The target is a putative hydrolase from Actinomycetes.

Target sequence: MPLPTSLTSDPNGNPSPTMQPVTFYADDTVRVSATLVQHGAMFPAFAYRFDTDDGSVVFSGDTSPSDNLITMAQGADVLVHEVIAAEWAESLFPFPRTPQQDALLEHPTGAHTTTQQVGQVAKRAGVETLVLNHLVPGNWPEERFARAGRELPRSPDRGPRPGQTVLTTEMRQYV

Starting antibody Fv, with each chain numbered sequentially: VH: EVQLEQSGAELMKPGASVKISCKATGYIRRKYRLEWIKQRPGHSLEWIGEINLAKGYTYYNEKVKGKVTFTADASSNTAYMQLSSLTSEDSAVYYCAREKRRHDYWGQGTTLTVSS VL: DIELTQSPATLSVTPGDSVSLSCRASQSIKHLLHWYQQKSHESPRLLIKYAKKLMSGIPSRFSGSGSGTDFTLSINSVETEDFGVYFCQQDLLLKSTFGGGTKLDIK

Folding the sequences together gives this model.
């Protein structure tokens, strides 16, 4: 079976080896960087960073918590990150659970980022604003997704559109 | 329009520490990175690392870990590079530079001479 | 790390000659290669970014070509102010690297 050829391929089966961000595109207006992230068995999975004179935005793509993403996102103005509501997934299988039910819950959380986890990702990346996108489930109360802000230095902001949550932190100092 | 003004030449003894400054003046974007580059006489340019002037994030060339420390004062748009435990191998011209998308600005260089 | 190999190390020419300077990368860096000129006792000066884009204020006798791993800086009809050292730089990765340089000498 032919394998994808790229400078980030890992013949030992690690779909997201530790790496520096790689510039994918650049011109006078924008620089676009990419890094491998972790999305279960899916390969390749990428996050992207866009830098302009006016600001920087990182898009997580579909991923579980990724150190490569955090490295690429350092100091970005905006992080747009996917999120899954772990408590919603757990509500589908009330206790007591069979081992099979526990395994079914493990797959979504292993391929995605939960509400608490995404707050920690944003905190470690030091981003100014966290925008939650690809909410799972989309009809879950916005208050539950806004709990991601508990991991940030200040209270979350709510975005202007239903189904999206915008969280803002104060600028943090770094040395 | 952006100018990078570096501190003056330094003559130092082995084992000492020195701090080189780089002040950005003119129109300054809040989110740009400032790079430090070393050039020994007759040698090529060696990237030392970078600092985000606004937020203070740093990235170092692995070869200079423990030798070099970057800091920044965002209010004065000034970056600093400190070299410790100086040896003759640290004698070089040190440049600060901004190399990004639309603009390329280099400081005038700071000559460091380390002699016993 | 990405290595950049420049050749020749020195190129001796007479004003009016046309020359080509080579930079080869150890792996593909796409179009993310930049060319600098450094004259004696001066800071480097960016000539060409993204392999082919001539910077404002740089004479049109300078041009760049190539992509991937092989890149060329061309100077059509060298002038006396063109003598100096030329460096290539990649910034595909956060850790940027420079080539060893090509010295353009008068002879």
């Amino acid at each position: 079976m032919p394998l994808p050829t790229s400078l980030t391929s890992d013949p030992n089966g690690n779909p997201s080896p530790t790496m520096q961000p790689v510039t994918f595109y650049a011109d006078d207006t924008v620089r676009v960087s990419a890094t491998l992230v972790q999305h279960g068995a899916m390969f390749p999975a990428f996050a992207y960073r866009f830098d302009t004179d006016d600001g920087s935005v990182v898009f997580s793509g579909d991923t579980s918590p990724s150190d490569n993403l955090i490295t690429m996102a350092q100091g970005a103005d905006v992080l747009v990150h996917e999120v899954i509501a772990a408590e919603w997934a757990e509500s589908l299988f009330p206790f007591p659970r069979t081992p099979q039910q526990d395994a079914l819950l493990e797959h979504p959380t292993g391929a995605h980022t939960t509400t608490q986890q995404v707050g920690q990702v944003a905190k470690r990346a030091g981003v100014e604003t966290l925008v939650l996108n690809h909410l799972v489930p989309g009809n879950w109360p916005e208050e539950r997704f806004a709990r991601a802000g508990r991991e940030l230095p200040r209270s979350p902001d709510r975005g202007p559109r239903p189904g999206q949550t915008v969280l803002t932190t104060e600028m943090r100092q770094y040395v | 329009e952006v100018q990078l003004e570096q501190s003056g030449a330094e003559l130092m003894k082995p084992g000492a520490s020195v701090k080189i400054s780089c002040k950005a003046t003119g129109y300054i974007r809040r989110k740009y990175r400032l790079e430090w580059i070393k050039q020994r006489p007759g040698h090529s340019l060696e990237w030392i690392g970078e600092i985000n002037l606004a937020k203070g994030y740093t990235y170092y060339n692995e070869k200079v870990k423990g030798k070099v420390t970057f800091t920044a004062d965002a209010s004065s748009n000034t970056a600093y590079m400190q070299l410790s435990s100086l040896t003759s191998e640290d004698s070089a011209v040190y440049y600060c530079a901004r190399e990004k998308r639309r603009h390329d600005y280099w400081g005038q260089g700071t000559t460091l001479t380390v002699s016993s | 790390d990405i290595e950049l190999t420049q050749s020749p190390a020195t190129l001796s020419v007479t004003p009016g000659d046309s020359v080509s300077l080579s930079c080869r990368a150890s792996q593909s860096i796409k179009h993310l290669l930049h060319w600098y000129q450094q004259k004696s006792h001066e800071s480097p000066r960016l000539l060409i970014k993204y392999a082919k884009k001539l910077m404002s204020g740089i004479p049109s006798r300078f041009s760049g070509s190539g992509s991937g791993t092989d890149f060329t800086l061309s100077i059509n009809s060298v002038e006396t102010e063109d003598f100096g050292v030329y460096f290539c730089q990649q910034d595909l990765l956060l850790k940027s690297t420079f080539g060893g340089g090509t010295k353009l000498d008068i002879k």

Every structure and binding outcome here comes from computation, not measurement.

The first mutant changes VH Lys31 to Asn, and we'd expect binding to be far stronger than the starting design's. The start has no reliable placement on the target. Now VH Asn31, in CDR-H1, hydrogen bonds to target Asp51 and the backbones of Thr52 and Asp53, and nestles against the loop from Asp53 to Gly55. A short amide probably fits here better than a long lysine, despite the nearby acids. This mutant becomes the template, the design that further mutations build on.

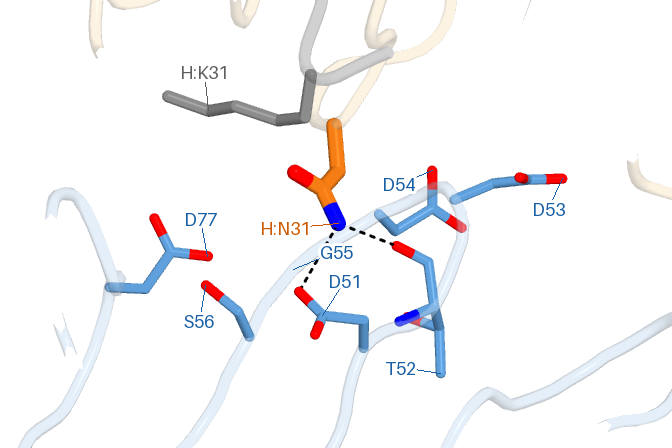
VH Lys31 to Asn near target Asp51 through Ser56, with the old side chain gray, the new one orange and target residues blue. Dashes in these pictures mark polar contacts in a single prediction; a bond that most other predictions lack is treated as absent in the text.

Introduced together, VH Arg30 to Glu, VH Arg102 to Lys and VL Leu92 to Asp severely impair predicted binding. In the template, VH Arg30 forms salt bridges with target Asp77 and Glu128, VH Arg102 pairs with target Asp53, and the VL Leu92 backbone bonds to target Thr23. The mutant no longer docks convincingly. Facing acids with a glutamate is a plausible cause, though no mutation is tested alone.

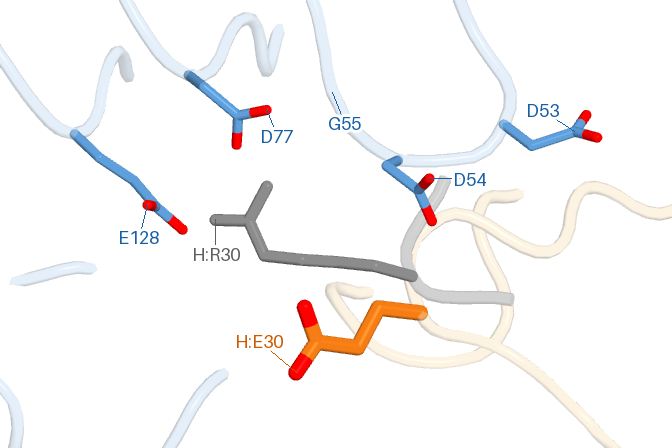
VH Arg30 to Glu, overlaid on the template's pose, near target Asp54, Asp77 and Glu128.

VH Arg30 to Lys, VL Lys30 to Leu and VL Leu32 to Ile are expected to weaken the complex greatly. The two CDR-L1 residues originally touch target Phe24 and Thr23, but no dependable binding mode emerges for the mutant. Lysine keeps the charge of VH Arg30, so either arginine's reach and branched tip matter, or the VL changes do harm.

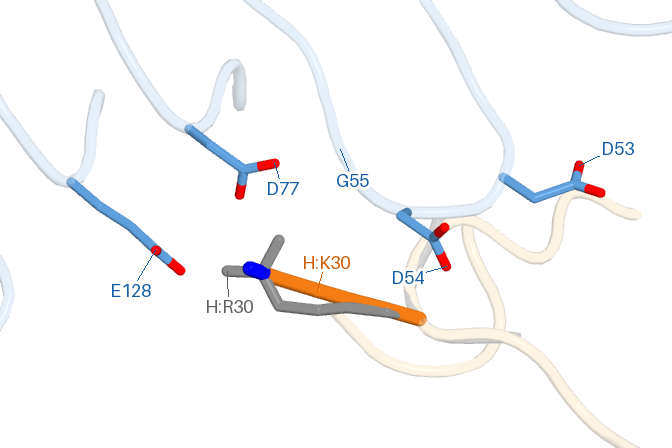
VH Arg30 to Lys near target Asp54, Asp77 and Glu128.

For VH Lys55 to Asp with VL Leu93 to Ile, we'd expect weaker binding than the template's. VH Lys55, in CDR-H2, forms a salt bridge with target Asp77, while VL Leu93 only grazes target Gln20 to Val22. The mutant's placement is uncertain, probably because an attraction has become a repulsion.

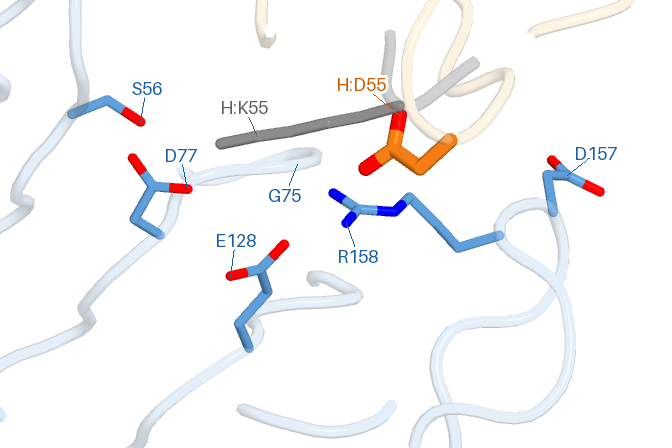
VH Lys55 to Asp, overlaid on the template's pose, near target Gly75, Asp77 and Glu128.

On its own, VL Leu32 to Thr impairs modelled binding. The leucine rests against target Thr23, and with threonine the antibody finds no convincing position. The smaller, more polar side chain seems unable to supply the same packing.

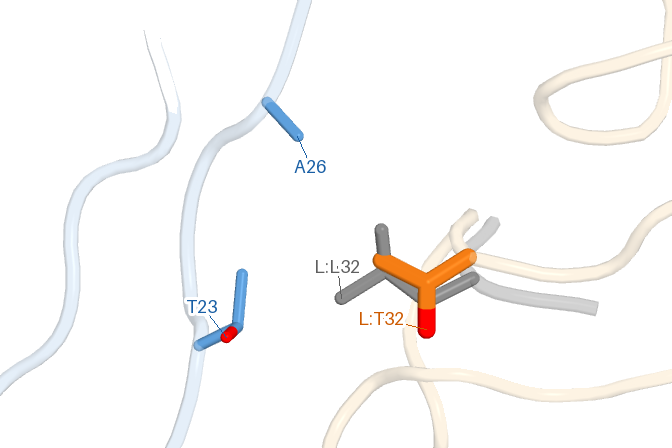
VL Leu32 to Thr near target Thr23 and Ala26.

VH Ala54 to Val, VL Leu32 to Ile and VL Leu93 to Met are expected to leave the complex about as stable as before. VL Ile32 only skims target Thr23, while VL Met93 sits more snugly on target Val22, so a loss and a gain may cancel. VH position 54 makes no lasting contact either way. The template stays.

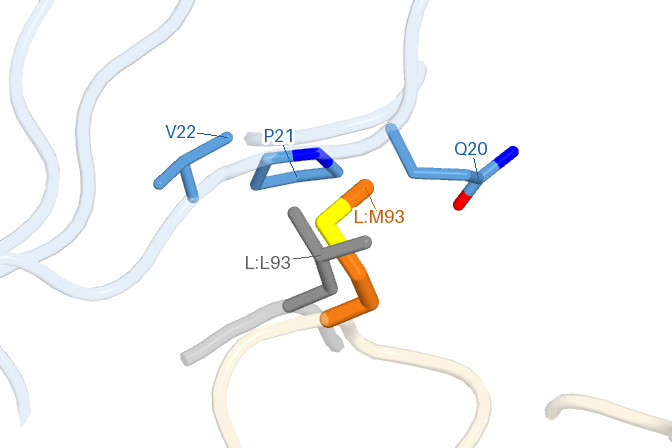
VL Leu93 to Met near target Gln20, Pro21 and Val22.

For VH Arg101 to Phe, VL Asp91 to Thr and VL Leu94 to Lys, we'd expect binding on par with the template's. In CDR-H3, the phenylalanine gives up a salt bridge to target Asp53 but lies across target Asp28 to Arg31, Asp51 and Thr52. In CDR-L3, Thr91 loses the salt bridge to target Arg31, and Lys94 loosens contact with target Gln20 and Pro21. New packing may offset these losses. None of the mutations is kept.

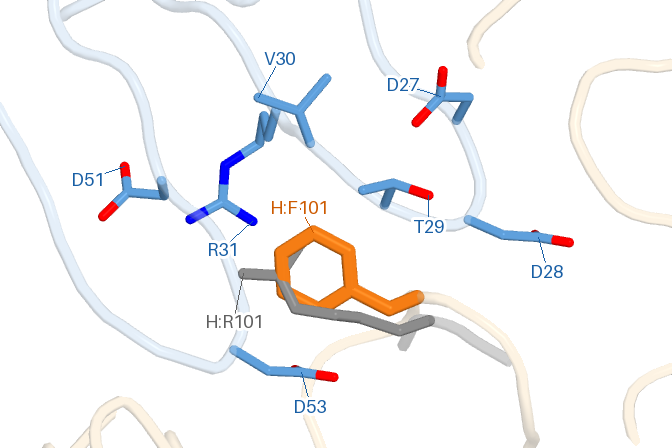
VH Arg101 to Phe near target Asp27 through Arg31, Asp51 and Asp53.

Combining VH Asn31 to Tyr, VH Lys55 to Gln and VL His31 to Phe sharply reduces predicted binding. No credible complex remains. Tyrosine is probably too bulky to reproduce the hydrogen bonds of VH Asn31, and glutamine cannot form a salt bridge with target Asp77. VL His31 has only a faint contact with target Ala26 to lose, but the effects can't be separated.

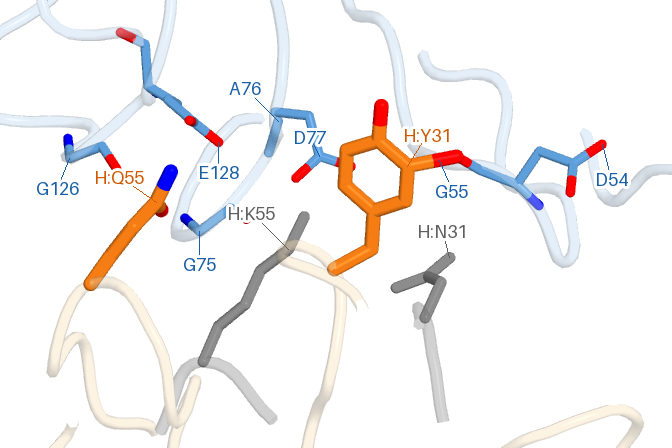
VH Asn31 to Tyr and VH Lys55 to Gln near target Asp54, Gly55, Gly75 and Asp77.

VH Ala54 to Leu, VL Lys30 to Tyr and VL Tyr50 to Glu are expected to weaken the complex. VL Tyr30 gains packing against target Pro4 and a hydrogen bond to the Thr5 backbone, and VH Leu54 brushes target Asp157. In CDR-L2, however, Glu50 loses the tyrosine's close fit with target Ala26 and Asp27 and its bond to the Asp27 backbone. The salt bridge from VL Lys53 to target Asp28 also goes. Replacing a ring with an acid beside this acidic loop likely outweighs the gains.

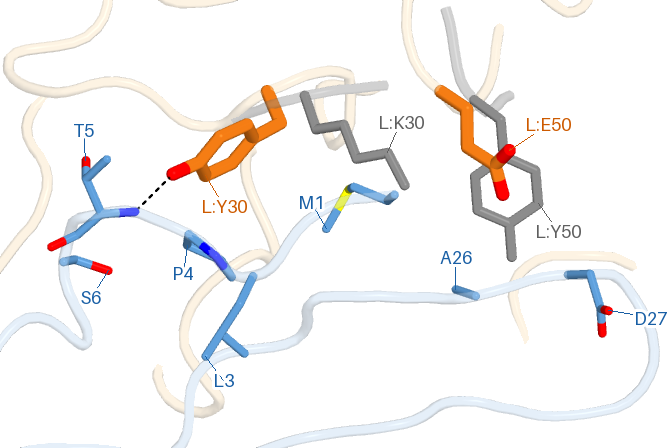
VL Lys30 to Tyr and VL Tyr50 to Glu near target Pro4, Thr5, Ala26 and Asp27.

For VL His31 to Tyr, VL Leu92 to Thr and VL Ser96 to Tyr, we'd expect stronger binding than the template's. VL Tyr31 turns a glancing contact into a hydrogen bond with the backbone of target Ala26. VL Thr92 loses packing against target Val22 but keeps its backbone pairing with target Thr23, and VL Tyr96 just reaches target Arg31. The new hydrogen bond may contribute, but the credit is shared. All three mutations enter the template.

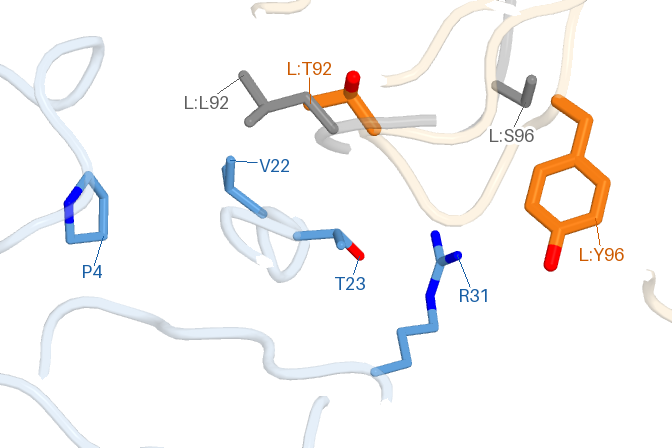
VL Leu92 to Thr and VL Ser96 to Tyr near target Val22, Thr23 and Arg31.

In this new template, VH His103 to Phe and VL Lys30 to Leu impair predicted binding. VL Lys30 here hydrogen bonds to the backbone of target Phe24, whereas leucine simply leans on that residue. VH position 103 has no consistent target contact before or after, though VH Arg30 loses its packing against target Asp54. The contacts don't reveal which mutation is responsible.

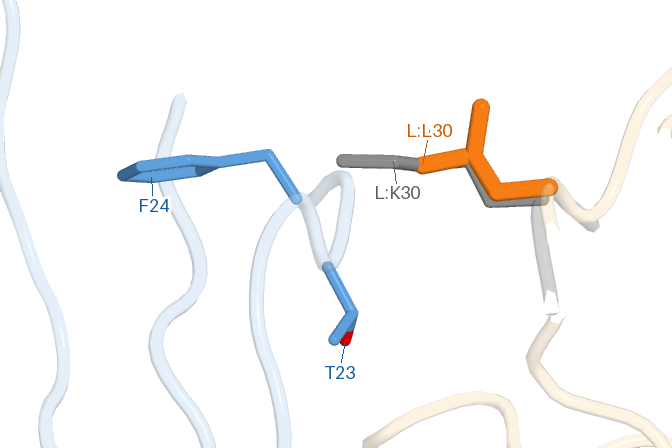
VL Lys30 to Leu near target Thr23 and Phe24, with the old binder overlaid on the new pose.

VH Arg101 to Phe, now alone, is expected to leave the strength of the complex essentially unchanged. It exchanges the salt bridge to target Asp53 for packing against target Asp28, Thr29, Val30 and Thr52. Charge pairing and aromatic packing appear to be worth about the same here, and the template keeps arginine.

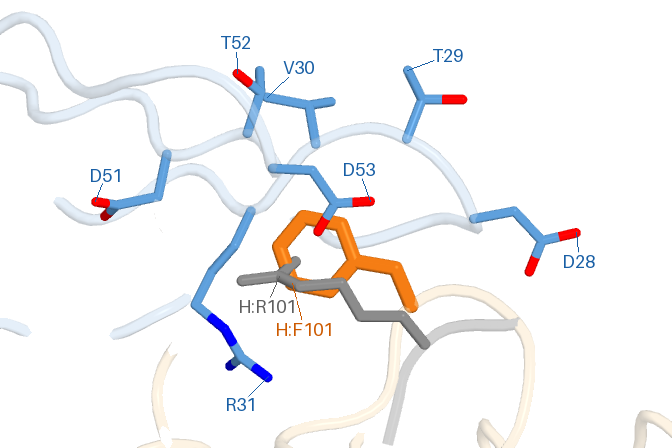
VH Arg101 to Phe near target Asp28, Thr29, Val30, Thr52 and Asp53.

For VH Lys100 to Leu with VL Leu94 to Lys, we'd expect tighter binding than the template's. The direct contacts explain little: VH Leu100 grazes target Asp53 where lysine makes no regular contact, and VL Lys94 trades packing against target Pro21 for a light touch on Gln20. Elsewhere, VH Tyr59 gains a hydrogen bond to target Gln20 and VL Leu32 settles against target Phe24, suggesting a subtle shift in fit. Both mutations are carried forward.

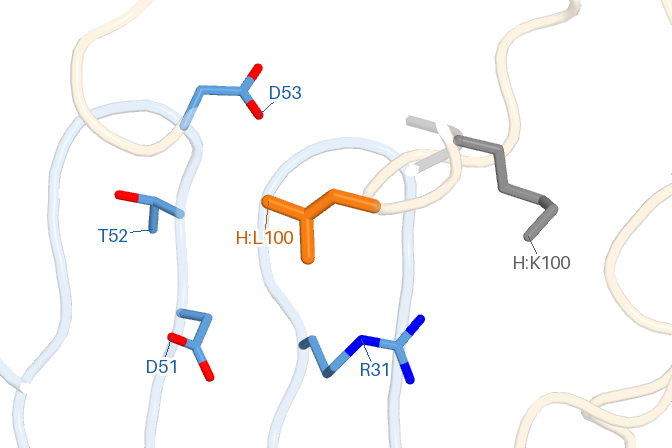
VH Lys100 to Leu near target Arg31 and Asp51 through Asp53.

Introducing VH Tyr57 to Val has little effect on modelled binding. This CDR-H2 tyrosine lies against target Gly75 and hydrogen bonds to the backbone of target Gly126, while valine hardly reaches Gly75. Those contacts seem dispensable, but with no gain the template stays.

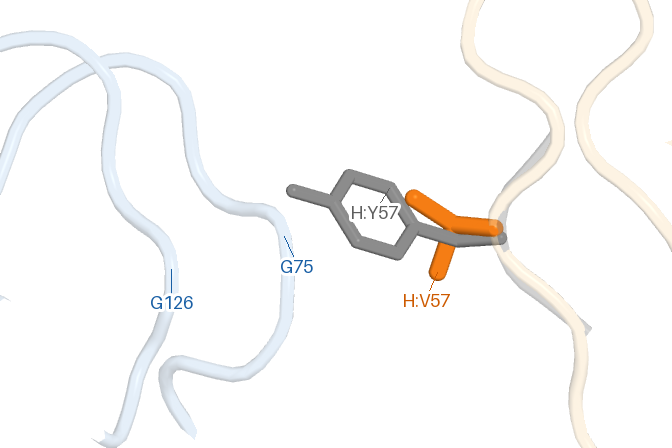
VH Tyr57 to Val near target Gly75 and Gly126.

VL Lys30 to Leu by itself is expected to leave the complex about as strong. Packing against target Pro4 and Phe24 apparently makes up for the lost hydrogen bond to the Phe24 backbone. This shifts suspicion for the earlier setbacks toward its partner mutations, notably VH His103 to Phe and VH Arg30 to Lys, although the template has changed since. Lysine is retained.

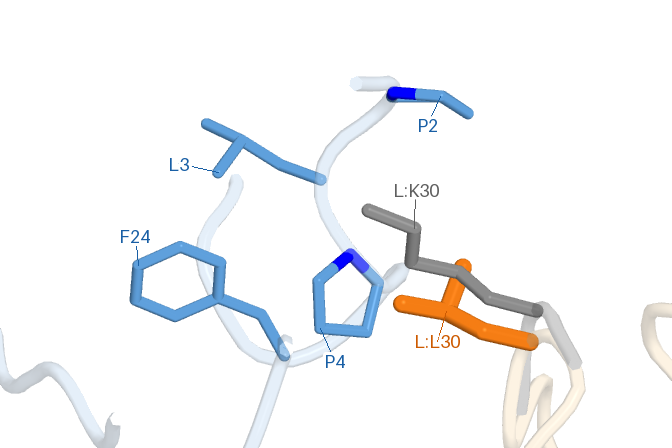
VL Lys30 to Leu near target Pro2, Leu3, Pro4 and Phe24.

For VH Arg33 to Tyr with VL Leu93 to Thr, we'd expect weaker binding than the template's. The tyrosine removes a positive charge close to target Arg49, but also the salt bridge to target Asp51. VL Thr93 only skims target Val22, where leucine fits closely. VH Arg102 gains packing against target Asp28, yet VH Arg30 loses its hydrogen bond to the target Asp54 backbone and VL Leu32 loses its packing against target Phe24. Either mutation could account for the decline.

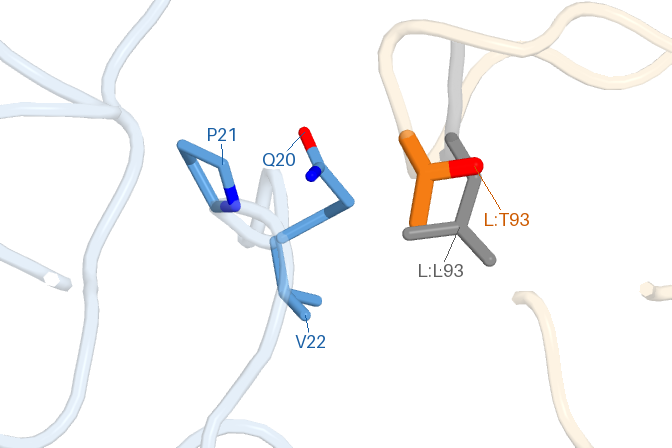
VL Leu93 to Thr near target Gln20, Pro21 and Val22.

The best design overall carries VH Lys31 to Asn and Lys100 to Leu, plus VL His31 to Tyr, Leu92 to Thr, Leu94 to Lys and Ser96 to Tyr. It is predicted to bind far better than the start, with moderate confidence in the modelled interface.

Final sequence: VH: EVQLEQSGAELMKPGASVKISCKATGYIRRNYRLEWIKQRPGHSLEWIGEINLAKGYTYYNEKVKGKVTFTADASSNTAYMQLSSLTSEDSAVYYCARELRRHDYWGQGTTLTVSS VL: DIELTQSPATLSVTPGDSVSLSCRASQSIKYLLHWYQQKSHESPRLLIKYAKKLMSGIPSRFSGSGSGTDFTLSINSVETEDFGVYFCQQDTLKKYTFGGGTKLDIK

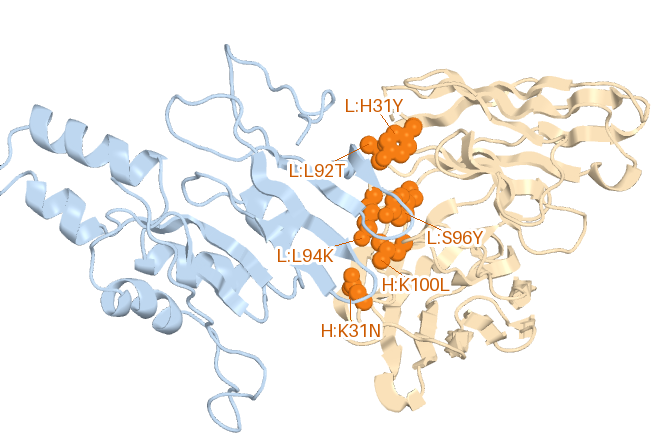
The whole final complex, with the target pale blue, the binder pale orange and side chains that differ from the start as orange spheres.

Against this target, the predictions favor positive charges that meet its exposed acids. VH Arg29, Arg30, Arg33, Lys55 and Arg98 pair with the patch formed by target Asp51, Asp53, Asp54, Asp77 and Glu128, while VL Lys49 and Lys53 meet target Asp28. Charge alone isn't enough, though. The clearest single gain comes from a compact, neutral asparagine at VH 31 that bonds to the target backbone.

Along target Val22 to Asp27, the predictions favor hydrophobic side chains at VL 32 and 93, hydrogen-bonding tyrosines at VL 31 and 50, and backbone pairing at VL 92. There is room to vary VH 57, VH 101 and VL 30. The main things to avoid are threonine at VL 32 and, judging from combined mutants, acids at VH 30, VH 55 or VL 50, a bulky ring at VH 31, and the loss of arginine at VH 30 or 33.